# Changing a nanobody at its interface with a DUF6894 protein

The target was a DUF6894 domain-containing protein from Bradyrhizobium.

Target sequence: MTRYSFKISNGGDFSDSEELPNDQEAWHQALRTVRDIESTLNPNGGDWSLVVHREGDPLYRIDVRAQKLN

Starting nanobody, numbered sequentially along the chain: QVQLQESGGGLEQAGDSLRLSCAASGLTLSKYHMGWFRQAPGKEREFVAYITRSGSFTYYTNSVKGRFTISRDNAKNTVYLQMNSLKPEDTAVYYCARVKYVDFQGGTFEPDYWGQGTQVTVSS

Computed backbone of the complex, before any changes:
């Protein structure tokens, strides 16, 4: 088991940490988190990132960007 | 009819543990993000804890980090707040709520439906 942190990044300190067996499970957790929080996006669009660290070292980043073009 | 009903409140001594439950009827909790809020006498209701609809992400106000744990059991349509190392300043009415919107930049959690509340009193 390895400690991973999941941080929603845009200047805030929104983070959660969890013990997971490997990096692949951390990736799957990151995907679930992004899918869960998409419903809280600003209805006019927006930018969010989820950054995963493995024991303090950066590992994954998922960027979510929604834009109304007209 | 939609209802959120908290239970498990009571009188505790400092250092004790207590678990609150929030049972829902008329609404399927697995579809919604949920939170716990609290209101001490003479104060405004404040955010305590948040959990996403699948339980994939949780977040806590600083004063409870490391002591409180939010969890959910979607099969039982229930959300929990495990409160360890209780302090007198934790004395409040605790509310379960459905959270509609979160401003992650500003740290704001916006509920759109509230439970009835359960009293937690912690004496020194």
């Amino acid at each position: 088991m390895t400690r991973y942190s999941f941080k929603i990044s845009n200047g805030g300190d929104f983070s959660d940490s969890e013990e997971l067996p490997n990096d692949q499970e951390a990736w799957h957790q990151a995907l679930r988190t992004v899918r869960d929080i998409e419903s809280t996006l600003n209805p006019n669009g927006g930018d969010w990132s989820l950054v995963v660290h493995r024991e303090g070292d950066p590992l994954y980043r998922i960027d979510v960007r929604a834009q109304k073009l007209n | 009819q939609v209802q959120l009903q908290e239970s498990g409140g009571g009188l505790e001594q400092a250092g004790d543990s207590l678990r609150l439950s929030c049972a829902a009827s008329g609404l399927t909790l697995s579809k919604y993000h949920m939170g716990w809020f609290r209101q001490a006498p003479g104060k405004e209701r404040e955010f305590v804890a948040y959990i996403t609809r699948s339980g994939s992400f949780t977040y806590y106000t600083n004063s409870v980090k490391g002591r409180f744990t939010i969890s959910r059991d979607n099969a039982k349509n229930t959300v929990y707040l495990q409160m360890n190392s209780l302090k007198p300043e934790d004395t409040a009415v605790y509310y379960c709520a459905r959270v509609k919107y979160v401003d992650f930049q500003g740290g704001t959690f916006e509920p759109d439906y509230w439970g009835q509340g359960t009293q937690v009193t912690v004496s020194s």

All structures and binding outcomes here were predicted by computer, and none was measured in an experiment.

## 1. Y101Q, G106T and G107L

The first design changed three residues in the binder's CDR3. Y101 had grazed target T40 and L41, G106 had no lasting contact, and G107 had brushed target F14. The modelled interface improved, and this design became the parent sequence.

Q101 remained marginal and T106 made no steady contact, but L107 and binder Y50 now rested against F14. Covering this aromatic ring probably helped, although no single change could be credited.

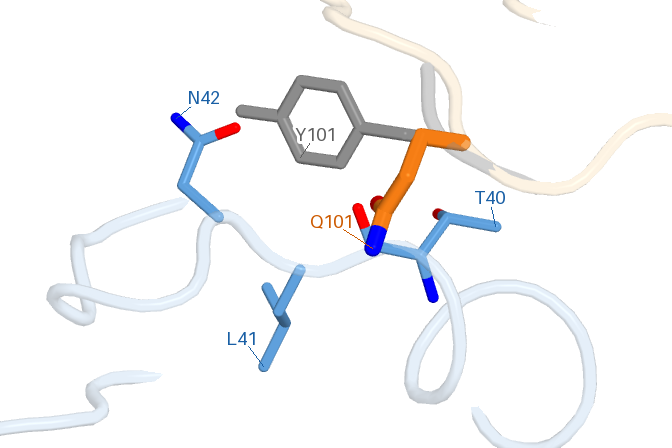
Y101Q beside target T40, L41 and N42, with the old side chain gray, the new one orange and target residues blue. Only one of the repeated predictions is pictured each time, with dashes for its possible hydrogen bonds; the text goes by what most predictions agree on, which may be fewer bonds.

## 2. S56P

Binder S56, in CDR2, lay against R32 and T33 of the target helix, hydrogen-bonding to D36 and, through its backbone, to Q29 and T33. With proline there, the design was expected to be a weaker binder and was dropped.

It could not be placed reliably on the target. Proline lacks both a hydroxyl and a backbone NH, so it probably could not sustain those bonds.

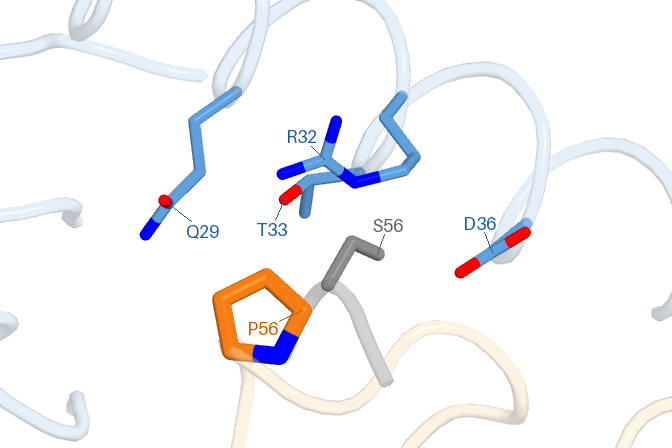
S56P with target Q29, R32, T33 and D36.

## 3. Q101R

Binder Q101 only skimmed target T40 and L41. Arginine left the modelled interface about as good as before, and the parent sequence stayed.

R101 grazed T40 alone, while neighbouring V102 lost its contact with T40. The position seemed too peripheral for the added charge to matter.

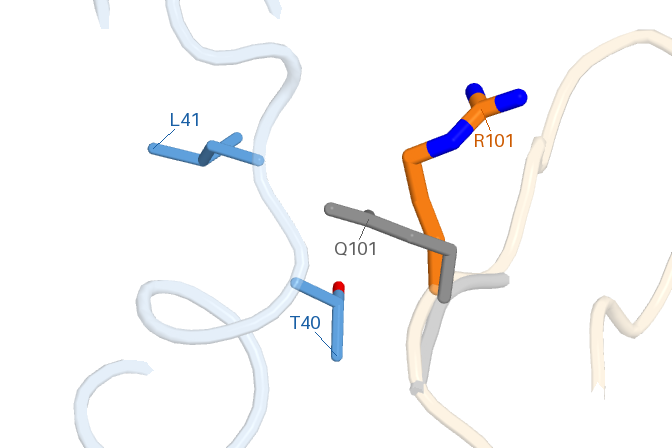
Q101R near target T40 and L41.

## 4. F104L

In the binder's CDR3, F104 sat against target I8, F14 and I37. Leucine gave a predicted stronger binder, which became the parent sequence.

L104 kept I8 and F14 and exchanged I37 for L41 and W48. A smaller, branched side chain apparently fitted this hydrophobic patch better than a flat ring.

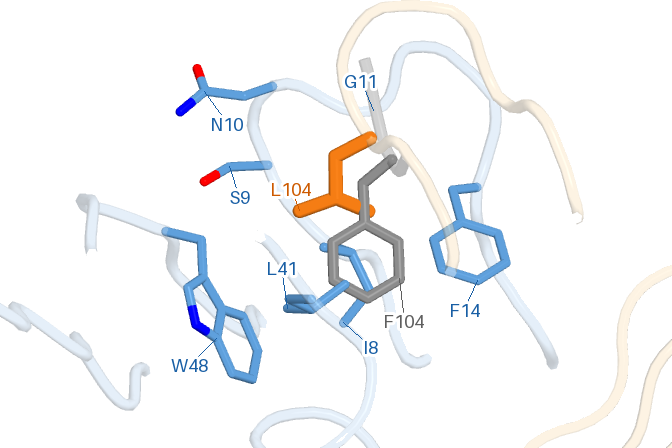
F104L among target I8, N10, F14, L41 and W48.

## 5. R53S, S54P and L107R

Binder R53 formed a salt bridge with target D36, S54 hydrogen-bonded to D36 through backbone and side chain, and L107 covered target F14. Changing all three made the modelled interface deteriorate sharply, and the design was discarded.

No dependable binding geometry emerged. Removing partners of D36 and putting a charge beside F14 were both plausible causes.

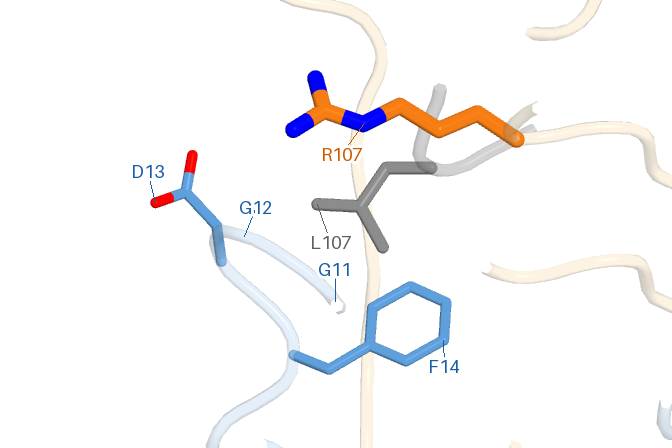
L107R beside target G11, G12, D13 and F14.

## 6. Y59P

Y59, in the binder's CDR2, rested on target D13 and F14. The proline design was expected to bind more weakly and was not kept.

P59 retained only F14. Binder H33 switched its hydrogen bond from target S39 to T40, and binder F47 gained contact with F14 while L104 lost it. Removing the broad ring probably unsettled the packing around F14.

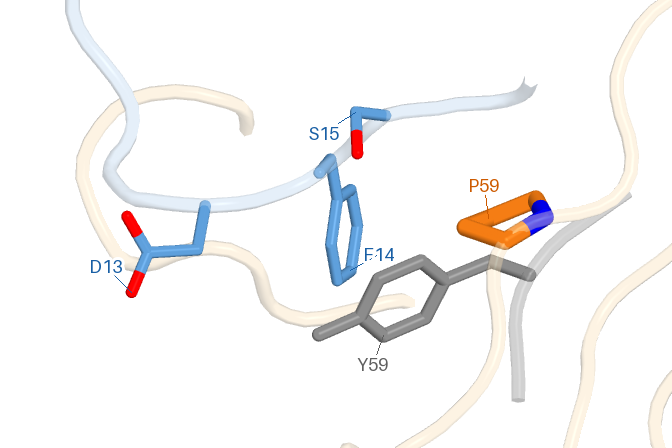
Y59P with target D13, F14 and S15.

## 7. S54Y

This design replaced binder S54, a hydrogen-bond partner of target D36, with tyrosine. Predicted binding fell steeply, so serine stayed.

The complex had no trustworthy arrangement. Tyrosine also carries a hydroxyl, but probably holds it too far from the backbone to serve an aspartate so close.

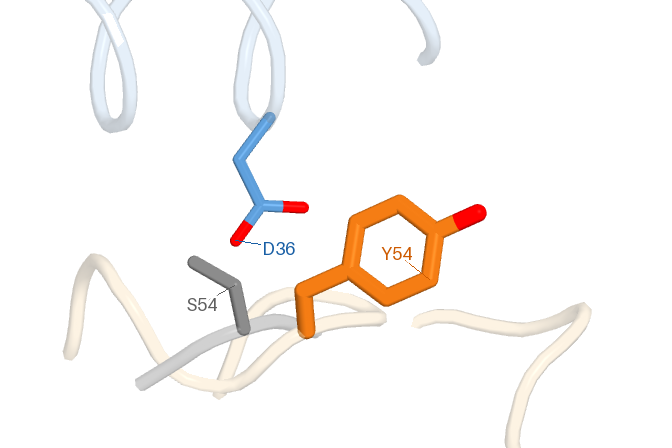
S54Y next to target D36.

## 8. S54H

Histidine was next tried in place of binder S54 and its bonds to target D36. This design was expected to be a much weaker binder and was set aside.

Its placement was uncertain. Both rings could donate hydrogen bonds in principle, which suggested that size and geometry were the obstacle.

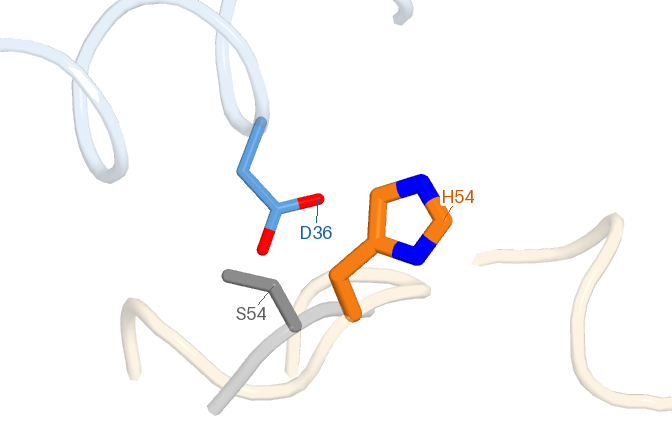
S54H next to target D36.

## 9. S56K, Y59F and F109E

In the parent sequence, S56 was bonded to target Q29, T33 and D36, Y59 touched target D13 and F14, and F109 in CDR3 also touched F14. With all three changed, the modelled interface deteriorated severely, and none was carried forward.

No reliable complex was predicted. Lysine might have crowded the helix, and glutamate was an unlikely partner for F14, but this design could not separate the effects.

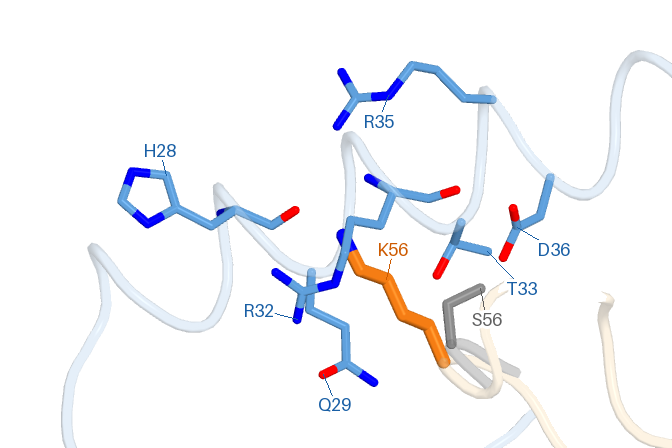
S56K, laid onto the parent's pose, near target Q29, R32, T33 and D36.

## 10. Y59K

Lysine replaced the binder's Y59, whose ring lay against target D13 and F14. The result was a far weaker predicted binder, which was rejected.

Despite the prospect of pairing with D13, the design found no convincing position. As with proline, the loss of aromatic packing probably mattered, and a positive charge did not compensate.

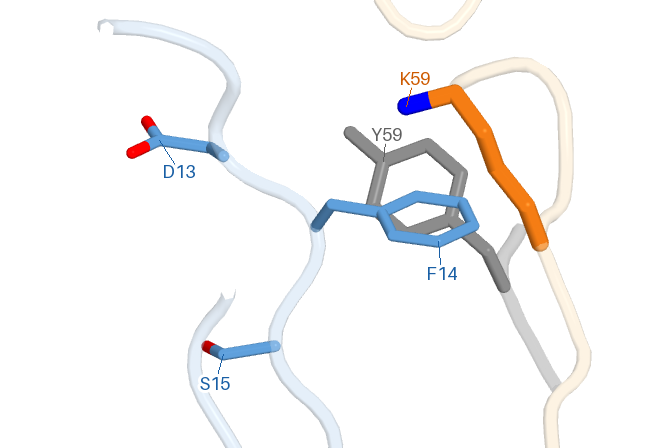
Y59K with target D13, F14 and S15.

## 11. S56K

Here lysine alone replaced binder S56, which nestled against target R32 and T33 and bonded to Q29, T33 and D36. The modelled interface deteriorated greatly, leaving the parent sequence in place.

The binding geometry was unresolved. This change could by itself account for design 9, probably because a long side chain had no room against the helix.

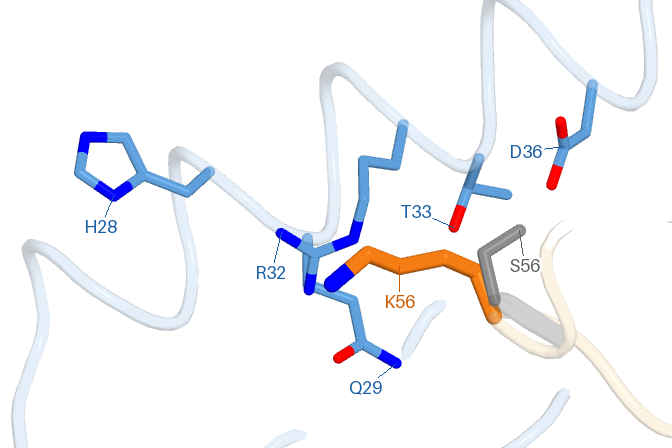
S56K, laid onto the parent's pose, beside target H28, Q29, R32, T33 and D36.

## 12. S56T

Threonine added just a methyl group to binder S56, keeping a hydroxyl like the one bonded to target T33 and D36. The design was expected to be a far weaker binder and was abandoned.

It could not be positioned with confidence. Together with proline and lysine, this suggested a site that required serine's small size as well as its hydrogen bonds.

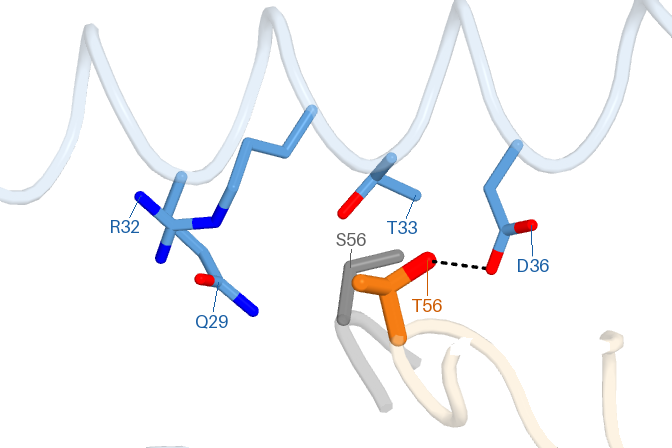
S56T with target Q29, R32, T33 and D36.

## 13. F57Y

Binder F57, in CDR2, lay between target strand residues F6, I8, F14, S15 and D16 and helix residue T33. On changing it to tyrosine, the modelled interface deteriorated drastically, so phenylalanine was retained.

No dependable placement was found. The extra hydroxyl was probably hard to accommodate in this largely nonpolar pocket.

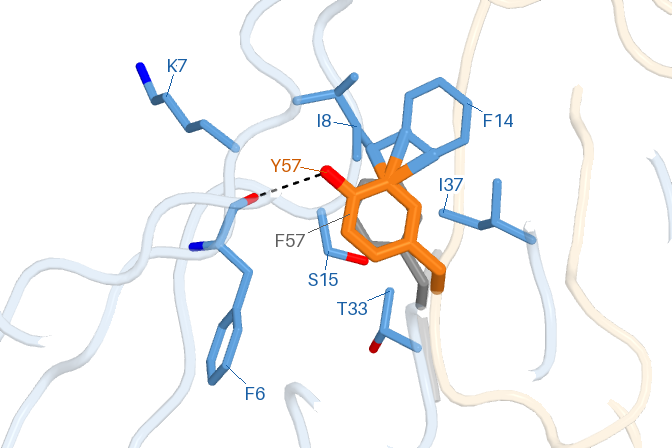
F57Y among target F6, I8, F14, S15, T33 and I37.

## 14. F57Y, T58Y and L104W

Binder F57 filled the pocket between strand and helix, T58 hydrogen-bonded to target D16 through backbone and side chain, and L104 touched target I8, F14, L41 and W48. The triple change gave a weaker predicted binder and was not adopted.

Y57 touched F6, I8, F14 and T33, while Y58 leaned on S15 and D16 without the hydrogen bonds. W104 met I8 and I37 and bonded to T40. Binder K65 and Q105 reached the target's D13 backbone and N10, respectively, but L107 and F109 left F14. These losses probably outweighed the gains. Why the decline was milder than with F57Y alone remained unclear.

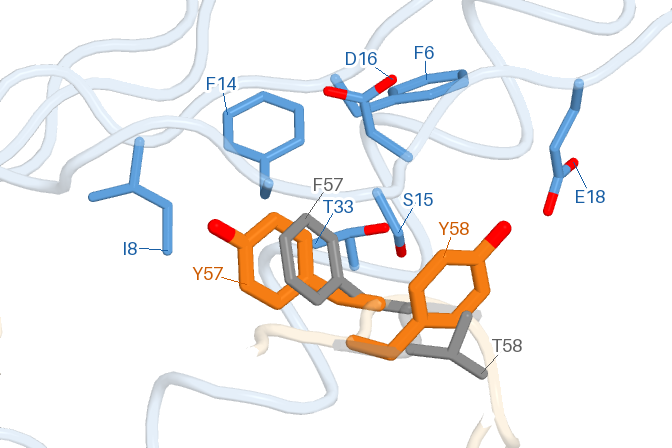
F57Y and T58Y with target F6, I8, F14, D16, E18 and T33.

## 15. R53G, F57L and L107G

This design shortened three binder side chains: R53, paired with target D36; F57, in the pocket by target F6 and I8; and L107, against target F14. Expected binding was far weaker, and the parent sequence stood.

The complex was poorly defined. Losing a salt bridge and hydrophobic bulk together could explain this, though no one change could be blamed.

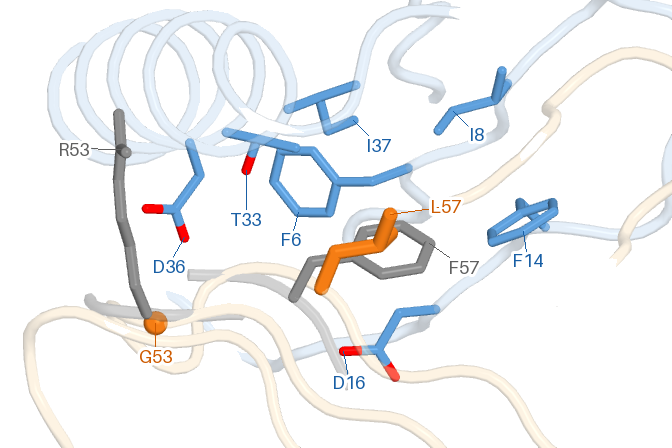
F57L and R53G with target F6, I8, F14, T33 and D36.

## 16. V102I

In the binder's CDR3, V102 touched target F14 and T40 and shared a backbone-to-backbone hydrogen bond with T40. Isoleucine improved the modelled interface, and this design became the parent sequence.

I102 kept the bond and packing with T40, although it lacked steady contact with F14 and binder S54 lost its backbone bond to D36. Slightly more hydrophobic bulk may have helped, but the contacts did not explain the gain.

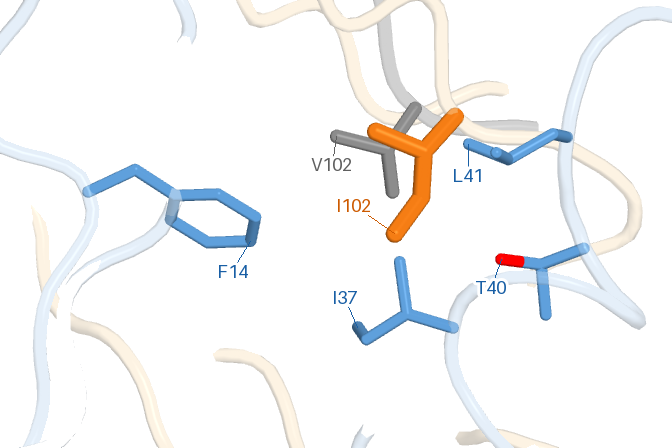
V102I near target F14, I37, T40 and L41.

## 17. T52H

Binder T52, in CDR2, pressed against target D36 and hydrogen-bonded to it. Histidine produced a much weaker predicted binder, and threonine was kept.

The nanobody's position became uncertain. As at position 54, a ring was probably too bulky to replace a small hydroxyl-bearing residue beside D36.

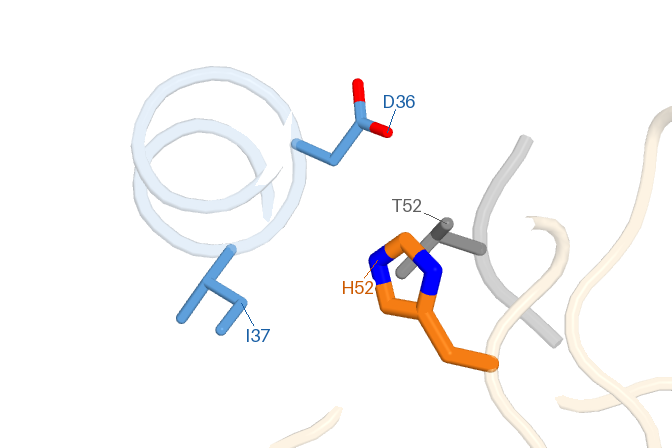
T52H beside target D36 and I37.

## 18. T58R

Binder T58 held target D16 through backbone and side-chain hydrogen bonds. With arginine the modelled interface improved, giving a new parent sequence.

R58 preserved the backbone bond, lay along D16 and formed salt bridges with D16 and E18. Binder I102 also gained contacts with target F14, I37 and L41. A long, positive side chain probably suited this acidic stretch of strand.

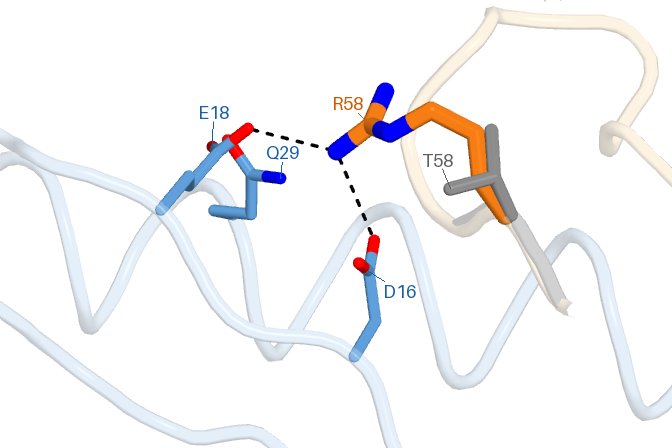
T58R with target D16, E18 and Q29.

## 19. F57R

Arginine replaced binder F57, which contacted target F6, I8, F14, S15, D16 and T33. The design was expected to be a far weaker binder and was discarded.

R57 formed salt bridges with D16 and E18, bonded to T33 and still touched F6, but lost I8, F14 and S15. Binder R53 and S54 gained bonds to target R35 and R32, respectively, while S56 lost its backbone bonds to Q29 and T33 and its packing against T33. New polar contacts apparently could not replace a well-filled hydrophobic pocket.

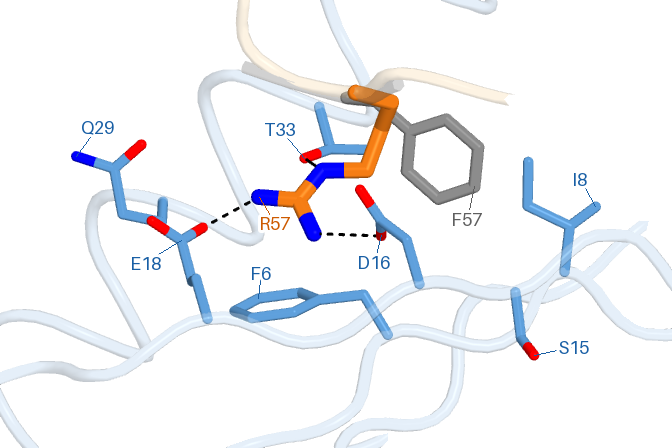
F57R among target F6, I8, D16, E18 and T33.

## The best design

Design 18 was best overall, carrying T58R, Y101Q, V102I, F104L, G106T and G107L. Its interface was confidently modelled, and it was expected to be a far stronger binder than the starting nanobody.

Final sequence: QVQLQESGGGLEQAGDSLRLSCAASGLTLSKYHMGWFRQAPGKEREFVAYITRSGSFRYYTNSVKGRFTISRDNAKNTVYLQMNSLKPEDTAVYYCARVKQIDLQTLTFEPDYWGQGTQVTVSS

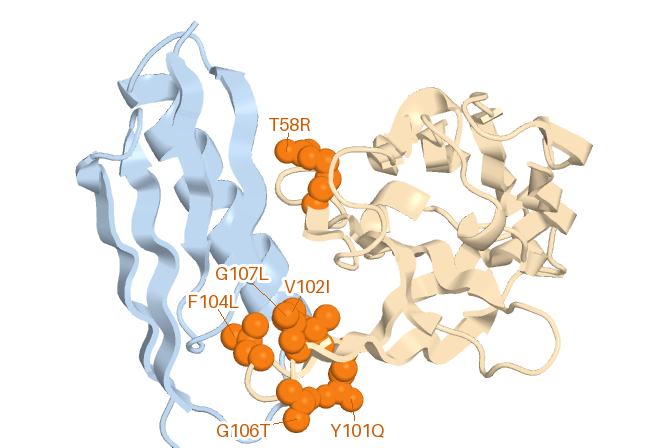
The final complex, with the target pale blue, the binder pale orange and side chains that differ from the start as orange spheres.

## What the predictions favor

At the target helix, the predictions favored small hydroxyl-bearing residues around D36: binder T52, S54 and S56. Binder R53 added a salt bridge to D36 and H33 bonded to target S39, though neither was tested alone.

The target's hydrophobic surface favored phenylalanine at binder position 57, isoleucine at 102 and leucine at 104, with Y59, L107 and F109 also covering target F14. Positive charge suited binder position 58, facing target D16 and E18, and framework K65 paired with target D13. Position 101 accepted glutamine or arginine.

The changes to avoid were larger side chains at 52, 54 and 56, proline at 56 or 59, lysine at 59, and added polarity at 57. Charge was predicted to help where it reached acidic residues while preserving the backbone bond and the neighbouring hydrophobic packing.